Nanobody changes against a Streptomyces acyl carrier protein

The target is an acyl carrier protein from an unclassified Streptomyces: MTQSGWPDAFERIVRAHATALTDEDALEPQAALFDLGLDSLGMISLLVDVEVEFGVTLPQDALGAETFATPERLWNAVGAASHGE

The starting nanobody, numbered sequentially along its chain: QVQLVESGGGSVQPGGSLRLSCVVSGYYFSINAMGWFRQVPGKGLEWVSGITIRTDKTYYADSVKGRFTISQDNAKNTVYLQMNSLKPEDTAMYYCAAARTDVREYEYLRYWGKGTQVTVSS

Predicted starting complex, target first:
């Protein structure tokens, strides 16, 4: 469990796609992922990585800029999919 | 050097069908997702559909859901986009894209094809 309240695995996945983030930078819950290098194709790949890692399927309406805007929004979507779909 | 080559574009009348193919060649490891994007001249890229390579999960933009089907044939290193009930607003250059992620190495790589034109008009 990281300081931000998500698992280390989630942090590593998001950092892989946030290509502008340096090792020295904290991954802040409200960081703007699109400013950190996430793009349209990256959203698909990031979605895949998260779904595979956590064994969830995000609903189709979770595919969009709002869900992928920040790490916190994405993690909340993963939590919602884990508990009830 | 991963290369993506699209084919199957062309001109059709409204209501018609086309099947796009995207062949992946060259050396690659762990392509985890592929997708289709489209672009009307003078407009931005629009995501159309995506597929997970290992788990075979499919995703669609609302504008194409129910009309388009993405699929894969891993033996041929090929992803397909079956486009049915085509409308004039589907006219665009269609691009295949692939993503590779190595989470342990913090590596994200992406590849694009050259595009194939789809024109839907009377």
């Amino acid at each position: 469990m990281t300081q931000s309240g998500w698992p280390d695995a989630f942090e590593r996945i998001v950092r892989a796609h946030a290509t502008a983030l340096t090792d020295e930078d904290a991954l802040e819950p409200q960081a703007a992922l699109f400013d950190l290098g996430l793009d349209s194709l990256g959203m698909i790949s990031l979605l895949v990585d998260v779904e595979v890692e956590f064994g969830v399927t995000l609903p189709q309406d979770a595919l969009g800029a709002e869900t992928f805007a920040t790490p916190e929004r994405l993690w909340n979507a993963v939590g919602a999919a884990s508990h009830g779909e | 050097q991963v290369q993506l080559v699209e084919s199957g574009g062309g001109s059709v009348q409204p209501g018609g069908s086309l099947r796009l193919s995207c062949v992946v060649s060259g050396y690659y490891f762990s392509i985890n997702a592929m997708g289709w994007f489209r672009q009307v001249p003078g407009k931005g890229l629009e995501w159309v559909s995506g597929i997970t390579i290992r788990t075979d999960k499919t995703y669609y933009a609302d504008s194409v859901k129910g009309r388009f089907t993405i699929s894969q044939d891993n033996a041929k290193n090929t992803v397909y986009l079956q486009m049915n009930s085509l409308k004039p607003e589907d006219t665009a250059m269609y691009y295949c894209a692939a993503a590779r992620t190595d989470v342990r190495e913090y590596e994200y790589l992406r590849y694009w094809g050259k595009g194939t034109q789809v024109t839907v008009s009377s």

Every structure and outcome here is a computed prediction, with nothing measured in the lab.

1. Thr101Ser and Tyr106Gly both alter the binder's CDR3, where Thr101 hydrogen bonds to target His17, Ser45 and Asp49, and Tyr106 leans on target Arg12. With both in place, the binder is predicted to outperform the starting design and becomes the current lead. Ser101 keeps only the Asp49 bond, and Gly106 hardly reaches the target. Binder Val103 gains a backbone hydrogen bond to Arg12, while binder Tyr108 loses its bond to target Gly42. Smaller residues may let the loop resettle, but neither change can be credited alone.

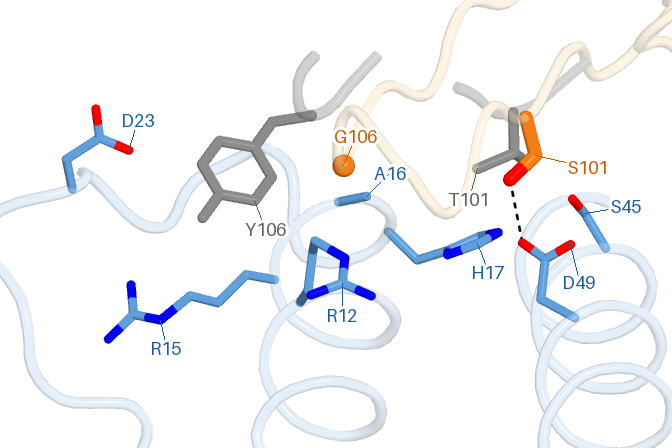
Thr101Ser and Tyr106Gly near target Arg12, His17, Ser45 and Asp49, with old side chains gray, new ones orange and target residues blue. Throughout, dashed lines are the polar contacts of just the one model drawn; the text counts only contacts that most of the models share.

2. Arg110Gln replaces a CDR3 residue that forms a salt bridge with target Asp39 and rests against target Leu41. The change appears to boost predicted binding and is kept. Gln110 hydrogen bonds to Asp39 and still meets Leu41, and binder Tyr108 regains its bond to the target's Gly42 backbone. Better seating of that tyrosine may outweigh the lost charge pair.

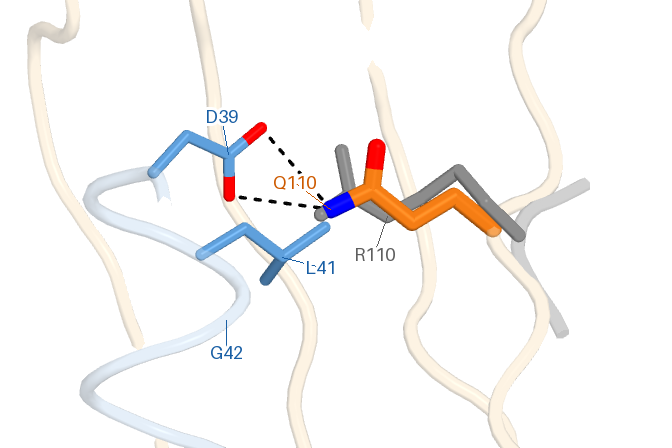
Arg110Gln beside target Asp39, Leu41 and Gly42.

3. Tyr108Phe removes the hydroxyl from a CDR3 residue that contacts target Ala16, His17 and Gly42 and bonds to the Gly42 backbone. As modelled, this mutant probably binds far worse than the current lead, so Tyr108 stays. The ring still finds target His17 and Gly42, plus Ser45, but the Gly42 bond disappears, as does the one from binder Val103 to target Arg12. The hydroxyl likely helps position the loop.

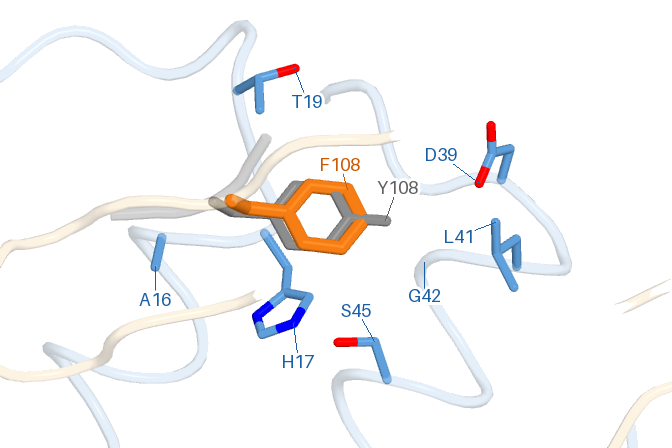
Tyr108Phe among target Ala16, His17, Gly42 and Ser45.

4. Gln110Glu puts an acid in place of the amide that bonds to target Asp39 and touches Leu41. In silico, this should leave affinity about unchanged, and the current lead keeps Gln110. Glu110 retains the Leu41 contact but brings its negative charge near Asp39. That tolerance suggests side chain size matters more here than charge.

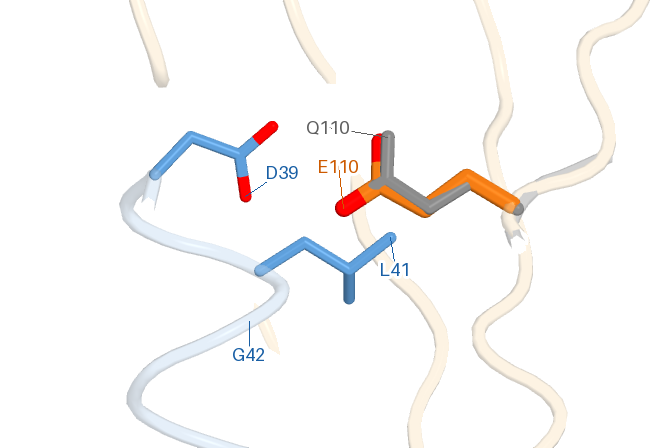
Gln110Glu beside target Asp39, Leu41 and Gly42.

5. Tyr28Thr and Lys57Arg come together. Tyr28 in CDR1 has no lasting target contact, while Lys57 in CDR2 forms a salt bridge with target Glu51. Predicted affinity goes up, and both changes join the current lead. Arg57 preserves the salt bridge and adds a hydrogen bond to the backbone of target Leu58, whereas Thr28 stays off the interface. Arginine's broader hydrogen bonding is the plausible cause, though it is not tested alone. The bond from binder Val103 to target Arg12 is lost, so it seems dispensable.

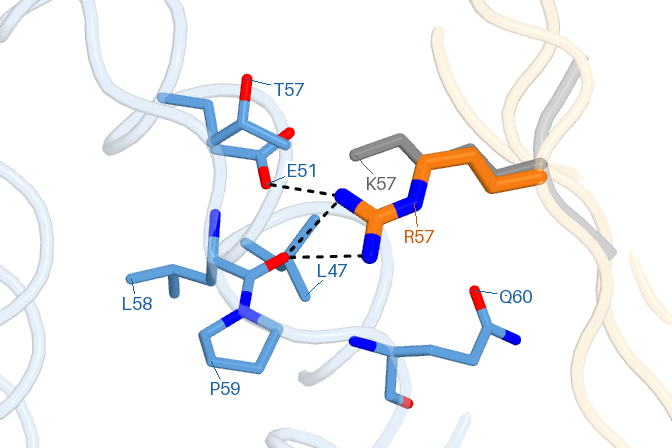
Lys57Arg near target Glu51, Leu58 and Gln60.

6. Asn32Gln is paired with Tyr59Asp. Asn32 in CDR1 hydrogen bonds to target Ser45 and Asp49 and touches Val48, while Tyr59 in CDR2 lies against target Ile44 and Leu63. Versus the current lead, the mutant is predicted to bind far worse and is dropped. Gln32 keeps the hydrogen bonds, but Asp59 leaves Ile44 and only grazes Leu63. A short, charged residue probably suits this hydrophobic patch poorly, although the longer Gln32 may also cost something.

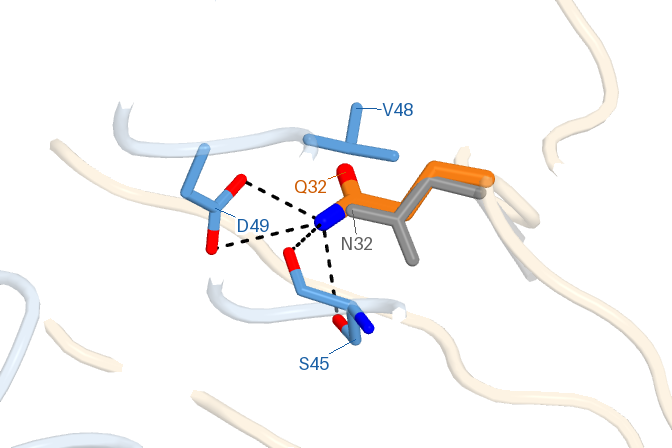
Asn32Gln facing target Ser45, Val48 and Asp49.

7. Glu107Thr and Gln110Glu relocate a negative charge within CDR3. Glu107 has no stable target partner, and Gln110 meets target Asp39 and Leu41. With both in place, the binder roughly matches the current lead in the prediction, and neither is adopted. Thr107 brushes target Ala16, while Glu110 sits near Asp39 and maintains the Leu41 contact, which may be enough.

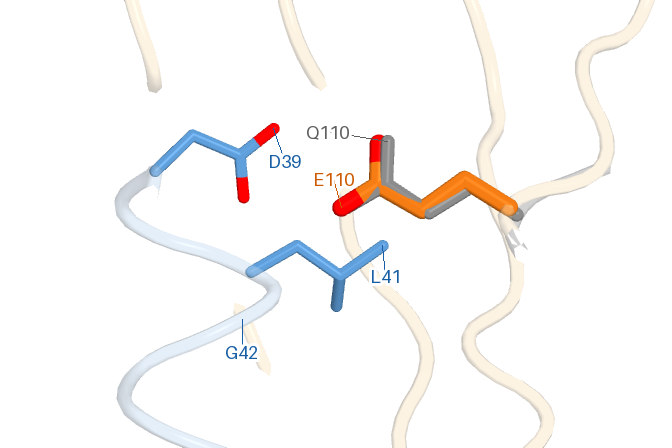
The Gln110Glu half of the pair, with target Asp39 and Leu41.

8. Gln110Glu returns alone, now in the design carrying Thr28 and Arg57, again replacing the amide next to target Asp39 and Leu41. Computationally it appears neutral, and Gln110 stays. Glutamate still reaches Leu41, and the like charges carry no evident penalty, which again points to fit over charge.

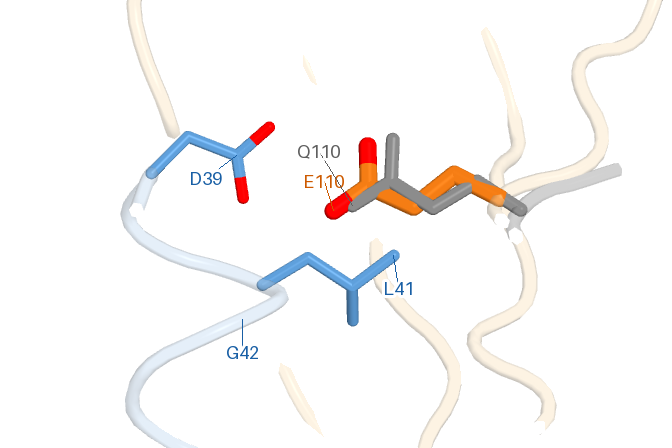
Gln110Glu next to target Asp39, Leu41 and Gly42.

9. Glu107Thr alone removes a CDR3 charge that has no consistent contact with the target. The modelled mutant probably binds about as well as the current lead and is not kept. Thr107 only skims target Ala16, so the position seems peripheral.

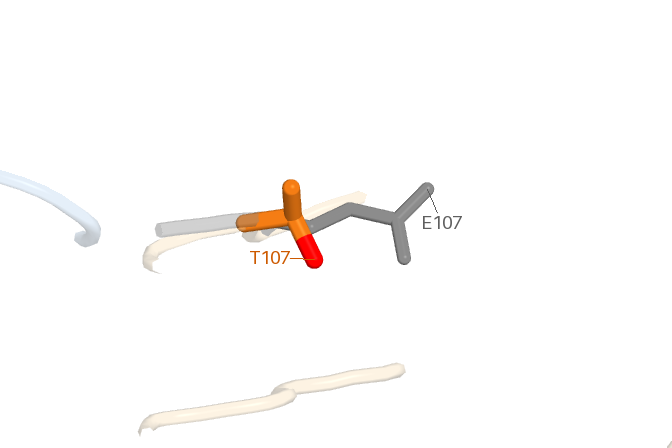
Glu107Thr, with no target residue close enough to draw.

10. Tyr59Phe and Ser101Ala each remove a hydroxyl. Tyr59 covers target Ile44 and Leu63, and Ser101 bonds to target Asp49. In silico, the pair should lower affinity, so the current lead stands. Phe59 keeps the hydrophobic contacts, but Ala101 cannot make the Asp49 bond, and the backbone of binder Thr58 loses its hydrogen bond to target Gln60. Either polar loss could explain the decline.

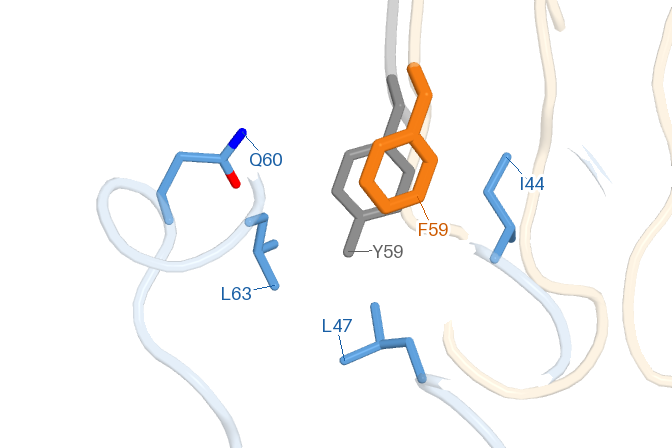
Tyr59Phe near target Ile44, Gln60 and Leu63.

11. Tyr59His and Gly106Leu change the ring lying on target Ile44 and Leu63 and a glycine that scarcely meets target Ala16. Predicted affinity goes down sharply, and both are discarded. His59 holds Ile44 but loses Leu63, while Leu106 reaches target Arg12. The smaller, more polar ring may cover the patch poorly, or bulk at binder position 106 may unsettle CDR3.

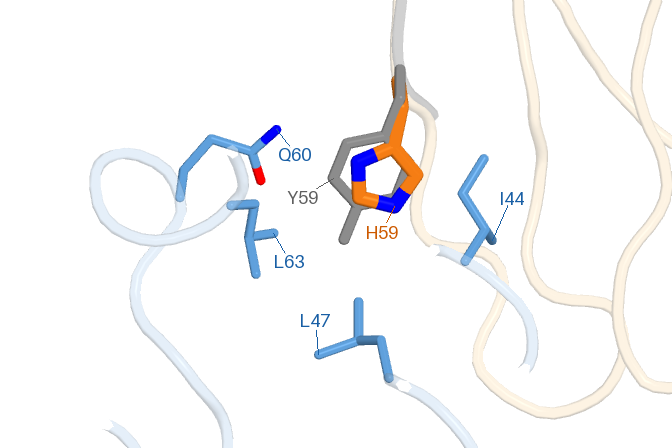
Tyr59His facing target Ile44, Leu47 and Leu63.

12. Ser30Gly removes a CDR1 side chain with no persistent target contact. Versus the current lead, the mutant is expected to bind about equally well, and Ser30 stays. Gly30 does not engage the target either, so there is presumably little to gain or lose.

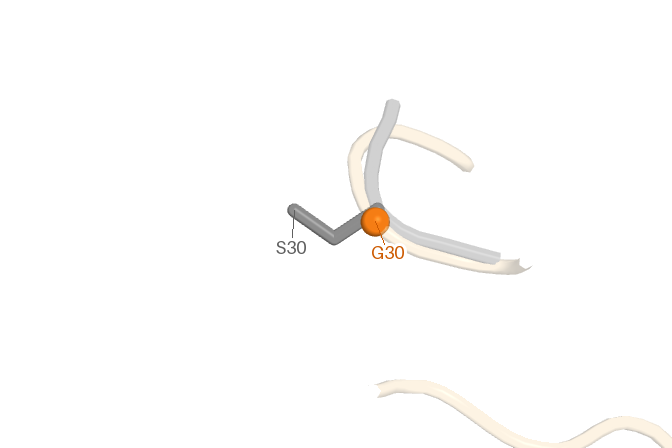
Ser30Gly, with no target residue near enough to show.

13. Val103Gln makes a CDR3 residue longer and polar where it touches target Ile13 and Asp49. With this change, the binder is predicted to roughly match the current lead, which keeps valine. Gln103 preserves those contacts and adds a hydrogen bond to Asp49. The new bond may merely repay the cost of stripping water from the amide.

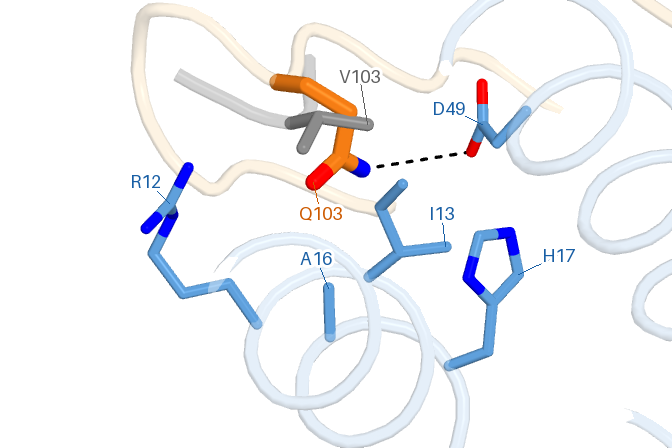
Val103Gln near target Arg12, Ile13 and Asp49.

14. Tyr108Glu puts an acid where the tyrosine lies against target His17 and Gly42 and bonds to the Gly42 backbone. The change appears to severely compromise predicted binding and is rejected. Glu108 retains only the His17 contact. Together with Tyr108Phe, this suggests the site favors a hydroxyl held out on a long, rigid ring.

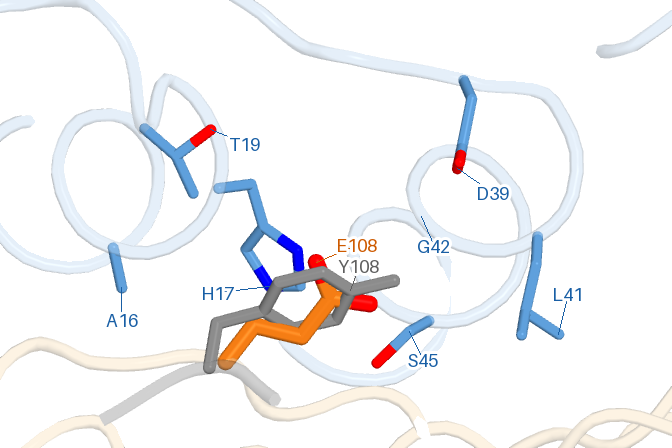
Tyr108Glu among target His17, Asp39 and Gly42.

15. Ala33Gly accompanies Ser101Ala. Ala33 in CDR1 nestles against target Ile44 and Ser45, and Ser101 bonds to target Asp49. By prediction, this mutant probably binds far worse, leaving the current lead in place. Both new residues make only glancing contact, and the Ser101 bond is gone, although binder Tyr59 picks up target Leu47. The drop exceeds that of the earlier Ser101Ala pair, hinting that the Ala33 methyl matters without isolating its effect.

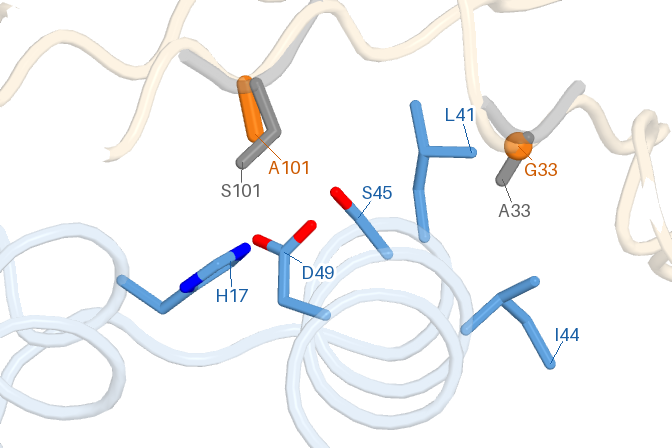
Ala33Gly and Ser101Ala opposite target Ile44, Ser45 and Asp49.

16. Tyr59His is combined with Ala97Leu. Tyr59 rests on target Ile44 and Leu63, while Ala97, at the base of CDR3, just reaches target Leu41. In silico, the pair should greatly lower affinity, and neither is kept. His59 touches both its hydrophobic neighbors this time and Leu97 presses against Leu41, but binder Thr58 loses its bond to target Gln60. The contacts do not readily explain so large a drop, though histidine's polarity or crowding by leucine could contribute.

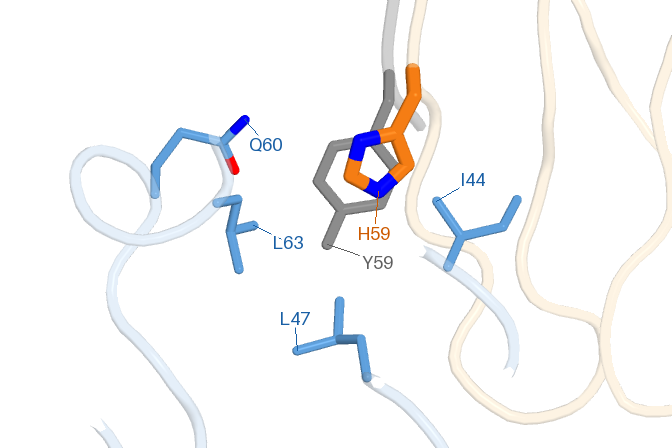
Tyr59His beside target Ile44, Gln60 and Leu63.

17. Thr52Ile and Tyr108Leu introduce aliphatic side chains. Thr52 in CDR2 touches target Val48, and Tyr108 spans target His17 and Gly42. Predicted affinity falls steeply, so the current lead is unchanged. Ile52 adds contact with target Ile44, but Leu108 loses Gly42 entirely. Binder Tyr59 also slips off Ile44, and binder Asn32 loses its bond to the target's Ser45 backbone. Losing Tyr108 is the likelier cause given its other substitutions, though Ile52 may disturb its neighbors.

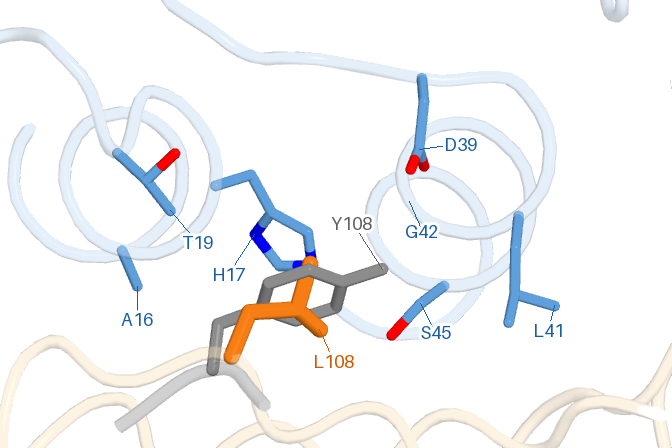
Tyr108Leu near target His17, Gly42 and Ser45.

18. Ser101Thr and Gln110Ser alter the serine bonded to target Asp49 and the glutamine meeting target Asp39 and Leu41. Versus the current lead, the mutant is predicted to bind worse and is set aside. Thr101 still bonds to Asp49, whereas Ser110 loses Asp39 and most of its contact with Leu41. Serine is probably too short there, although the restored threonine may share the blame.

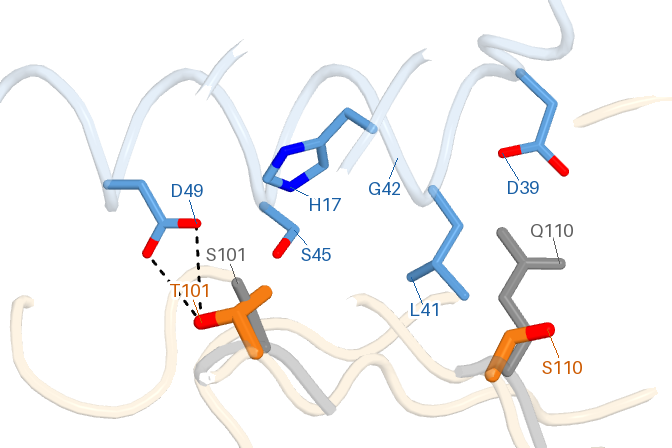
Ser101Thr and Gln110Ser with target Asp39, Leu41 and Asp49.

The best design overall is mutant 5, carrying Tyr28Thr, Lys57Arg, Thr101Ser, Tyr106Gly and Arg110Gln. It is predicted to bind far better than the start, with a confidently modelled interface.

Its sequence: QVQLVESGGGSVQPGGSLRLSCVVSGYTFSINAMGWFRQVPGKGLEWVSGITIRTDRTYYADSVKGRFTISQDNAKNTVYLQMNSLKPEDTAMYYCAAARSDVREGEYLQYWGKGTQVTVSS

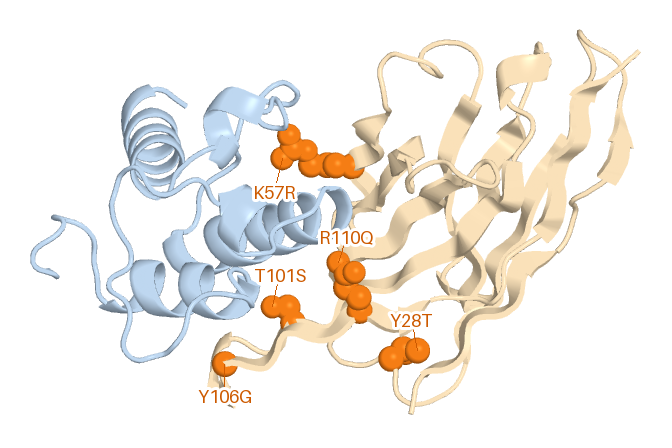
The whole final complex, with the target pale blue, the binder pale orange and side chains that differ from the start as orange spheres.

The predictions favor a binder that covers the hydrophobic face of the target helix running from Ser40 to Glu51. Binder Phe37 and Ala99 meet target Leu41, binder Ala33, Trp47 and Tyr59 meet target Ile44, and binder Thr52 meets target Val48. Polar contacts border this core: binder Asn32 bonds to target Ser45 and Asp49, binder Ser101 to Asp49, and binder Arg57 to target Glu51 and the Leu58 backbone.

The clearest preferences on the binder are tyrosine at 108, reaching the target's Gly42 backbone, and a medium-length polar residue at 110, either glutamine or glutamate. Evidence from paired changes also favors tyrosine at 59, alanine at 33, a small hydroxyl at 101 and arginine at 57, while positions 30, 103 and 107 tolerate the changes tried. The predictions argue against replacing Tyr108 and, less certainly, against smaller polar residues at 59, a very short side chain at 110, or added bulk at 97 and 106.